Mutations at the interface of a nanobody and an SCO family protein

The target was an SCO family protein from Chitinophagales, or possibly one domain of it: MMNRQFYSRAVALLILLGFPLGFFFYYKQKIDALPHQAKTVQTFWNTPYFKYQTQNGDSLSADDLKGFIYVADFIYTNCGSMCPNLSKTMSDIETNFTDNQKLKLVSFSVDPERDSVPALKQYAARFGARDGKWYFLRGQKDSVLRMAEEGFKLPVVANDHPMAGDEFAHSERIVLVDANGMIRGFYNGFEKDRVDSLNNNIAKLLVELQGTLPL

The starting binder was a nanobody (VHH): QVQLVESGGGMVQPGGSLRLSCAASGFTFSDYWMSWVRRAPGKGPEWVSTILSKSGNPYYADSVKGRFTISRDNAKNTLYLQMNSLKPEDTALYYCARLNNDGDPYDPKGYWGQGTQVTVSS

Modelled complex:
């Protein structure tokens, strides 16, 4: 028969081994049970606040875009071939999602001295922009450039090089923003595979926003 | 009234194929985006694929891209999902969904059917 001292030592060993093993299996079970979000759309950071004038003369702010998914780029109307090609990609996105009211498009002008309200309106018409769906925004140049670099974290080179298409490192980027104002990705607007990925992620975010399944 | 009825589910071994169908009625089918969404046991809903109304362009979750093909036949008011190279992780209840294109706050956000079960196991 085990004496009281042997029984006490056996209990202590069970506690010393059982608690670590039990804690290990409990902790492993809790980690394994954590929900894995199978989301393919990465999350980055919040967009900066902005409030700028549209091609129609009214204003649009970052807060006005809450509740909408949008894509954003940076352009100016006197740009050579790069901005028109990027705006063509944006136009194709607008057309592709034309019947959805939760997708917006936003183009920020980096050249407000030449990009007046009438100039932006004419540029918008050139690419078939629809009122209420695709906004062309103008504001003070330094404000827009700071917002782009510090807020969107896009390097935007100042206009001290007059050659179109070469002025902006990474200016070919289209930015995807979700309904909470969170940046979800950066996409090269000239690369078919990247634009295809962008369109897939737009569709995904729009479906998620609408809540199409019972819980 | 809007009605969506899924069919074509069943049991299949890994690597197998299934074709899901969704019969739609009570609305102008060709005007709406149509989606497949799935719910695996113990998990929340997962988007699988969407096909747009105007362009007919298909979009896919990364987990199914290259294996699944969404299509629609507007003359038959029918949505399809061809599922190839099926894996155990594709086991789920698959729903056909119509997206609400106008975002009307007085209507449901979307409509879905009862679902069809797909089970992939050896």
């Amino acid at each position: 028969m085990m004496n009281r001292q042997f029984y006490s030592r056996a209990v202590a060993l069970l506690i010393l081994l059982g608690f670590p093993l039990g804690f290990f299996f409990y902790y492993k079970q809790k980690i394994d049970a954590l929900p894995h979000q199978a989301k393919t759309v990465q999350t980055f950071w919040n967009t900066p606040y902005f409030k700028y004038q549209t091609q129609n003369g009214d204003s649009l702010s970052a807060d006005d875009l809450k509740g909408f998914i949008y894509v954003a780029d940076f352009i100016y109307t006197n740009c050579g071939s790069m901005c028109p090609n990027l705006s063509k990609t944006m136009s194709d996105i607008e057309t592709n999602f034309t019947d959805n009211q939760k997708l917006k498009l936003v183009s920020f002008s980096v050249d407000p001295e030449r990009d007046s309200v009438p100039a932006l309106k004419q540029y918008a018409a050139r690419f078939g922009a629809r009122d209420g769906k695709w906004y062309f925004l103008r504001g003070q140049k330094d404000s827009v450039l700071r917002m782009a670099e510090e807020g969107f974290k896009l390097p935007v080179v100042a206009n001290d090089h007059p050659m179109a298409g070469d002025e902006f490192a990474h200016s070919e980027r289209i930015v995807l923003v979700d309904a909470n104002g969170m940046i979800r990705g950066f996409y090269n607007g000239f690369e078919k595979d990247r634009v295809d990925s962008l369109n897939n992620n737009i569709a995904k975010l729009l479906v998620e926003l609408q809540g199409t399944l019972p819980l | 009234q809007v009605q969506l009825v899924e069919s074509g589910g069943g049991m299949v071994q890994p690597g197998g194929s299934l074709r899901l169908s969704c019969a739609a009625s009570g609305f102008t089918f060709s005007d709406y985006w149509m989606s497949w969404v799935r719910r695996a046991p113990g998990k929340g809903p997962e988007w699988v694929s969407t096909i747009l109304s105007k362009s007919g362009n298909p979009y896919y979750a990364d987990s199914v891209k290259g294996r699944f093909t969404i299509s629609r036949d507007n003359a038959k008011n029918t949505l399809y999902l061809q599922m190839n190279s099926l894996k155990p992780e594709d086991t789920a209840l698959y729903y056909c969904a119509r997206l609400n294109n106008d975002g009307d706050p007085y209507d449901p956000k979307g409509y879905w059917g009862q679902g069809t079960q797909v089970t992939v196991s050896s």

All structures and binding outcomes here were predicted by computation, and none was measured in an assay. Residues are numbered sequentially along each chain, without an antibody numbering scheme.

The site joined two parts of the target: a largely polar stretch around N96, F97 and D99, and a helix presenting A203, L206 and V207 that ran into a tail carrying L213. The nanobody's CDR1 and CDR2 loops covered the first part and reached the helix, while CDR3 and several framework residues lay along the helix and tail. Each variant was built on and compared with the best design so far, called the incumbent.

The first variant combined T50I and Y59R in CDR2 and was predicted to impair binding severely. Binder Y59 had hydrogen-bonded to target N96 and rested against F97, N199, N200 and A203, while binder T50 had only grazed target V207. The variant could not be placed reliably on the target. Losing the broad aromatic ring was a plausible cause, but either mutation could have been responsible.

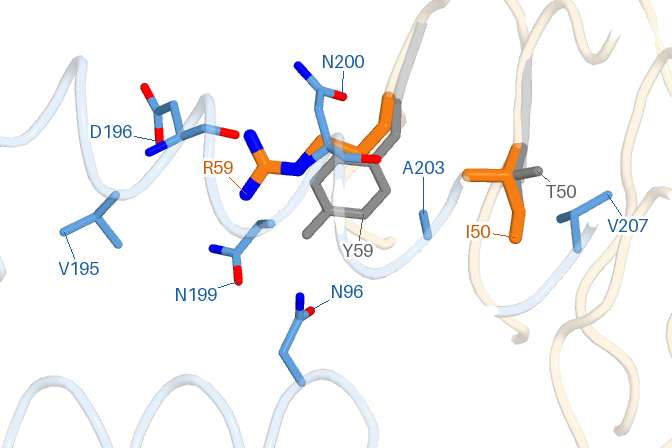
Y59R and T50I laid onto the earlier pose, with old side chains in gray, new ones in orange, and target residues including N96, N200, A203 and V207 in blue. Each close-up shows one of several predicted models, with close polar atoms joined by dashes; the discussion ignores those that don't recur across predictions.

P108N, in CDR3, was predicted to improve binding. The proline had made no lasting contact, whereas the asparagine hydrogen-bonded to target K102. An amide oxygen can accept a hydrogen bond from lysine, which proline's side chain cannot, and this probably contributed to the gain. The variant became the incumbent.

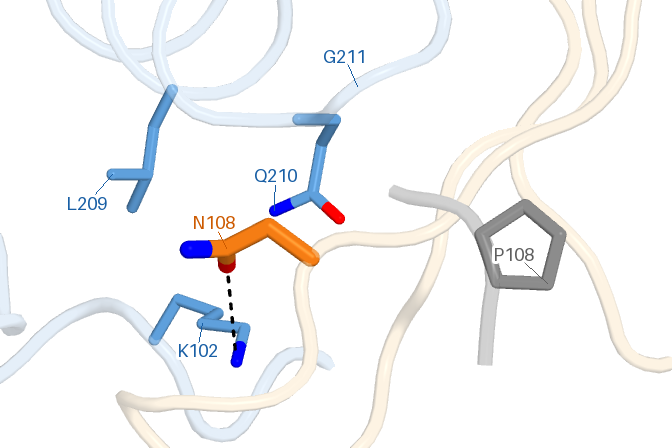
P108N near target K102, L209, Q210 and G211, with the old binder laid onto the new pose.

At the same position, N108L underperformed in silico. Leucine gave up the hydrogen bond to target K102 and found no steady partner, and binder L99 lost its contact with target Q210. Since leucine is roughly the size of asparagine, the polar group seemed to be what mattered. N108 was kept.

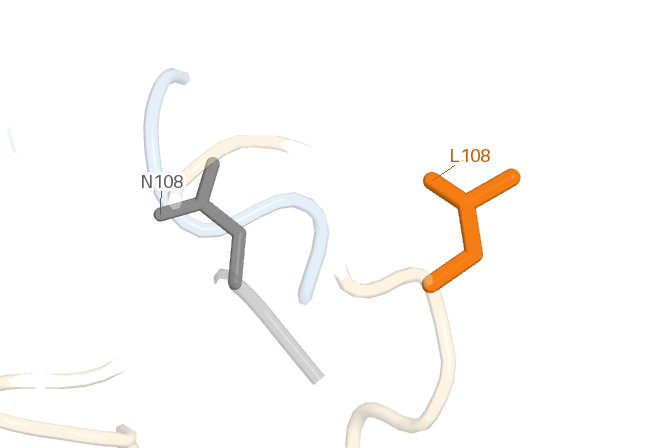
N108L, with the old binder laid onto the new pose and no target residue near enough to draw.

T50M, in CDR2, was predicted to be strongly deleterious. Where threonine had just brushed target V207, methionine packed against both A203 and V207, so added contact alone was no guide to the outcome. A longer side chain may have crowded the helix, a reading also consistent with the earlier variant containing T50I.

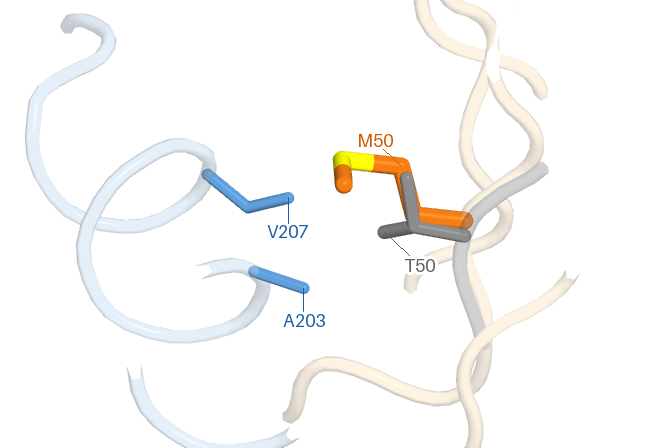
T50M beside target A203 and V207.

Another CDR2 mutation, S53R, was predicted to impair binding greatly. Serine had hydrogen-bonded to target D99, and with arginine no dependable pose emerged. Although arginine could in principle pair with aspartate, it was probably too long for a spot where a short hydroxyl already reached.

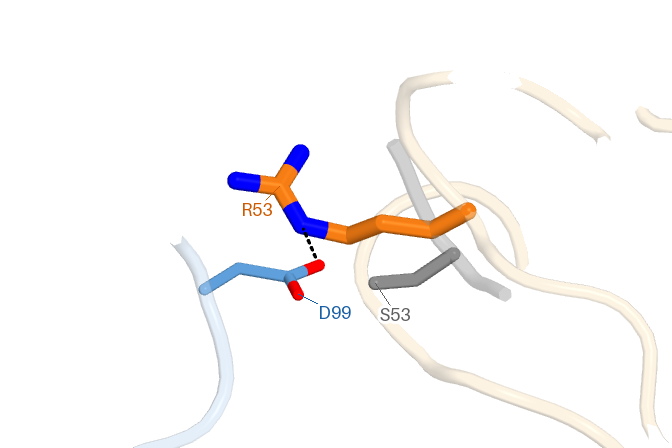
S53R beside target D99.

R98L, at the base of CDR3, was predicted to be deleterious. Neither arginine nor leucine touched the target consistently, so the contacts did not explain the result.

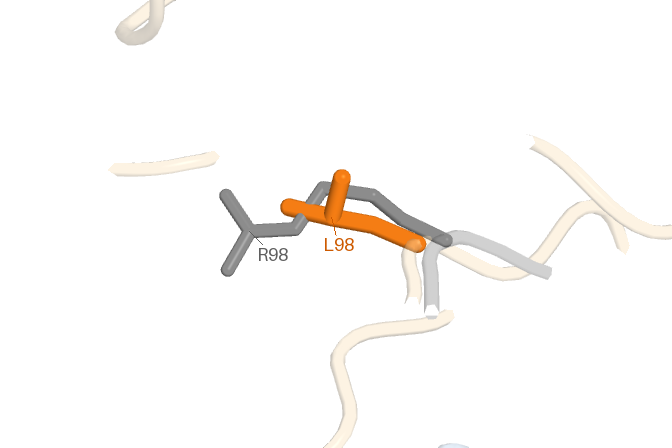
R98L, with no target residue near enough to draw.

The CDR3 pair G103N and G110H underperformed the incumbent by a wide margin in silico. Binder position 103 skimmed target Q101 both before and after, while position 110 lost a faint contact with target T212. The pose shifted, and binder V37 came away from target L213. Glycine allows backbone shapes that other residues resist, so either replacement might have distorted the loop.

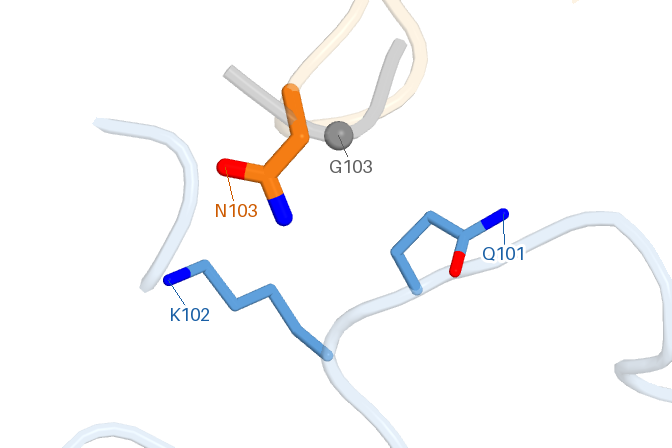
G103N near target Q101 and K102, with the old binder laid onto the new pose.

Together, N101T and D102S in CDR3 were predicted to be beneficial. Binder T101 kept the hydrogen bond between its backbone and that of target Q101 and added packing against target N100. Binder position 102 remained at the edge of target Q101. Threonine's compact branch may have fitted better, or removing a negative charge near target D99 may have helped, but neither mutation was tried alone. Both were carried forward.

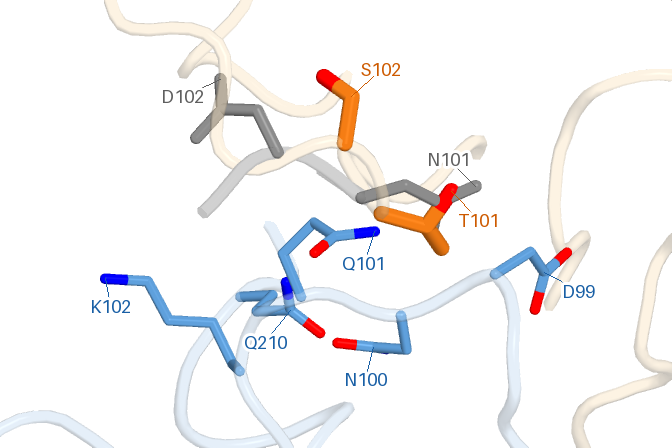
N101T and D102S among target D99, N100, Q101, K102 and Q210.

A variant with S35E in CDR1 and T101Y in CDR3 was predicted to be highly deleterious. Binder S35 had lightly touched target V207, and binder T101 had engaged target N100 and Q101. The variant gave no trustworthy pose. A charge beside the hydrophobic helix face and a large ring in place of threonine were both possible causes.

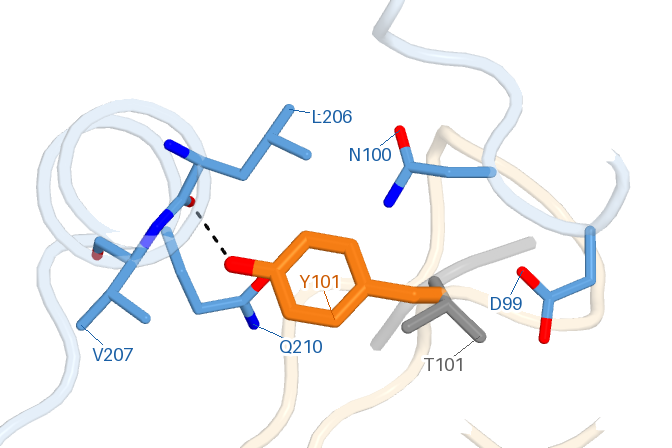
T101Y among target D99, N100, L206, V207 and Q210.

Pairing K54R in CDR2 with T101H in CDR3 was predicted to impair binding sharply. Arginine kept the lysine's packing against target D99 and added a salt bridge to it. Histidine also leaned on D99, but lacked threonine's contact with target N100 and its backbone bond to target Q101. Those losses may have outweighed the new charge pair.

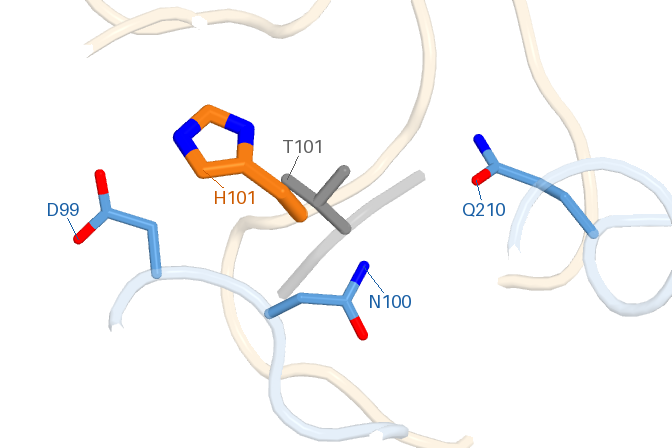
T101H near target D99, N100 and Q210.

T101I with S102P, both in CDR3, heavily underperformed in silico. Isoleucine held neither of threonine's contacts, and position 102 traded a marginal touch on target Q101 for one on D99. Binder P105 now lay against target Q101. This suggested a rearranged loop, perhaps from proline's constrained backbone or isoleucine's extra bulk.

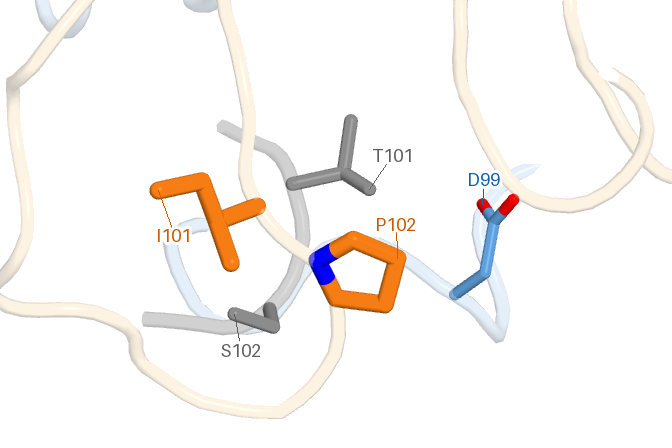
T101I and S102P near target D99, with the old binder laid onto the new pose.

W33F in CDR1 and S55T in CDR2 were jointly predicted to improve binding. Phenylalanine preserved tryptophan's packing against target F97, N100 and L206 but dropped its contact and hydrogen bond with D99. Threonine barely reached target N96, to which serine had hydrogen-bonded. Elsewhere, binder T50 settled against target A203, binder L99 met target L206, and binder N100 gained a backbone hydrogen bond to target N100, although binder V37 left target L213. The smaller ring may have let its neighbors sit closer, but the credit could not be divided between the mutations. This variant became the incumbent.

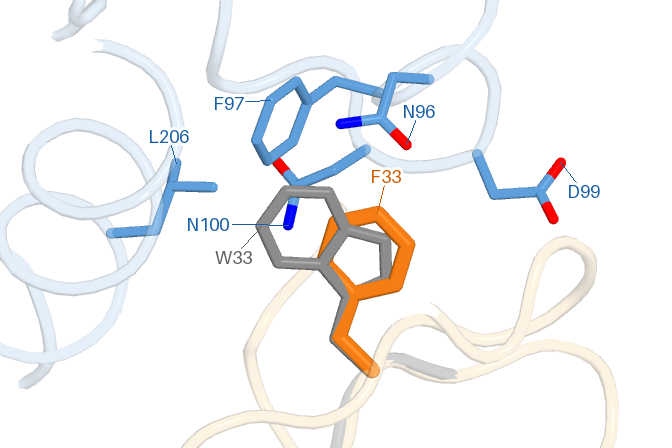
W33F among target N96, F97, D99, N100 and L206, with the old binder laid onto the new pose.

In CDR2, N57D was predicted to impair binding. Aspartate lost the hydrogen bond that asparagine had made to target N96, and binder Y59 also lost its bond to N96 while gaining contact with target F97. The two side chains are alike in shape, so the likely cause was the exchange of a hydrogen-bond donor for a negative charge.

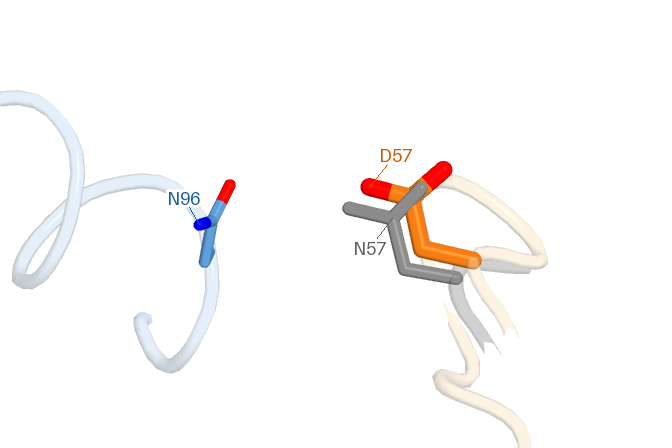
N57D beside target N96.

The CDR3 mutation R98D was predicted to be severely deleterious. In this incumbent the arginine only grazed target Q210, whereas the aspartate made a backbone hydrogen bond to it, so the contacts did not account for the loss. Taken with R98L, the result suggested that arginine supported the loop's shape or charge balance, since removing the charge hurt and reversing it hurt more.

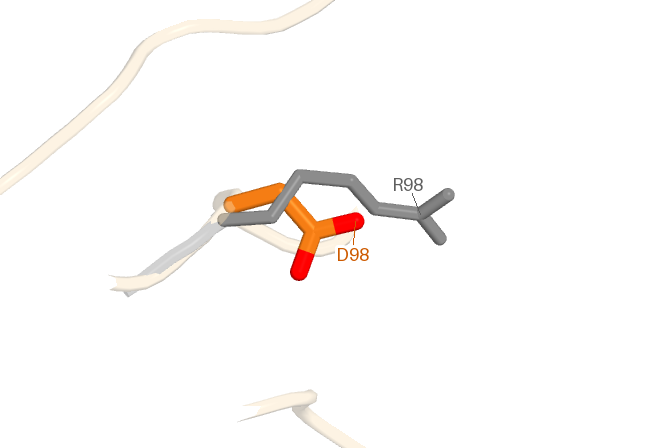
R98D, with no target residue close enough to show.

F33T in CDR1 combined with Y59N in CDR2 greatly underperformed in silico. Threonine lost phenylalanine's packing against target F97, N100 and L206. Asparagine still met target N200 and A203, but no longer touched N199 or bonded to N96. Binder W47 gained contact with target N200, while the backbone bonds from CDR3 to target N100 and Q101 disappeared. The small polar residues probably could not fill the space left by the rings, though their separate effects were unknown.

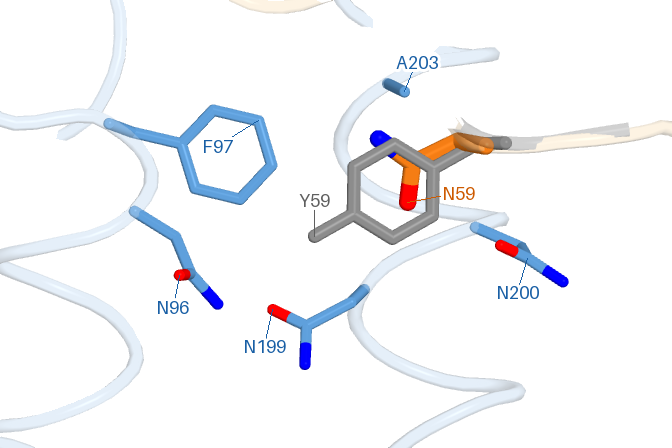
Y59N among target N96, F97, N199, N200 and A203.

The best design overall carried W33F, S55T, N101T, D102S and P108N. It far outperformed the start in silico, and its interface was predicted with confidence.

Its sequence was: QVQLVESGGGMVQPGGSLRLSCAASGFTFSDYFMSWVRRAPGKGPEWVSTILSKTGNPYYADSVKGRFTISRDNAKNTLYLQMNSLKPEDTALYYCARLNTSGDPYDNKGYWGQGTQVTVSS

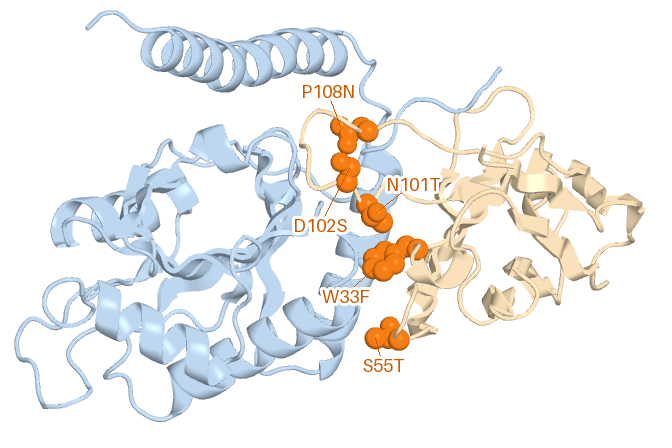
The whole final complex, with the target in pale blue, the binder in pale orange and the side chains that differ from the start as orange spheres.

Against this target, the predictions favored aromatic and aliphatic side chains over the hydrophobic surface. Binder F33 covered target F97 and L206, binder W47, Y59 and L99 lined the helix, and framework residues including P45 and W112 held target L213. Around this core they favored well-placed polar groups: binder S53 and K54 for target D99, binder N57 and Y59 for target N96, and binder N108 for target K102. In CDR3 they preferred the small pair T101 and S102, with backbone hydrogen bonds to target Q101 and K102, and they kept arginine at binder position 98 despite its scant contact.

The predictions disfavored more bulk at binder positions 50 and 53, an acid at 57 or 98, and leucine at 98 or 108. Variants that put a large residue at 101, replaced the glycines at 103 and 110, or removed the rings at 33 or 59 also fared poorly, though that evidence came only from paired mutations.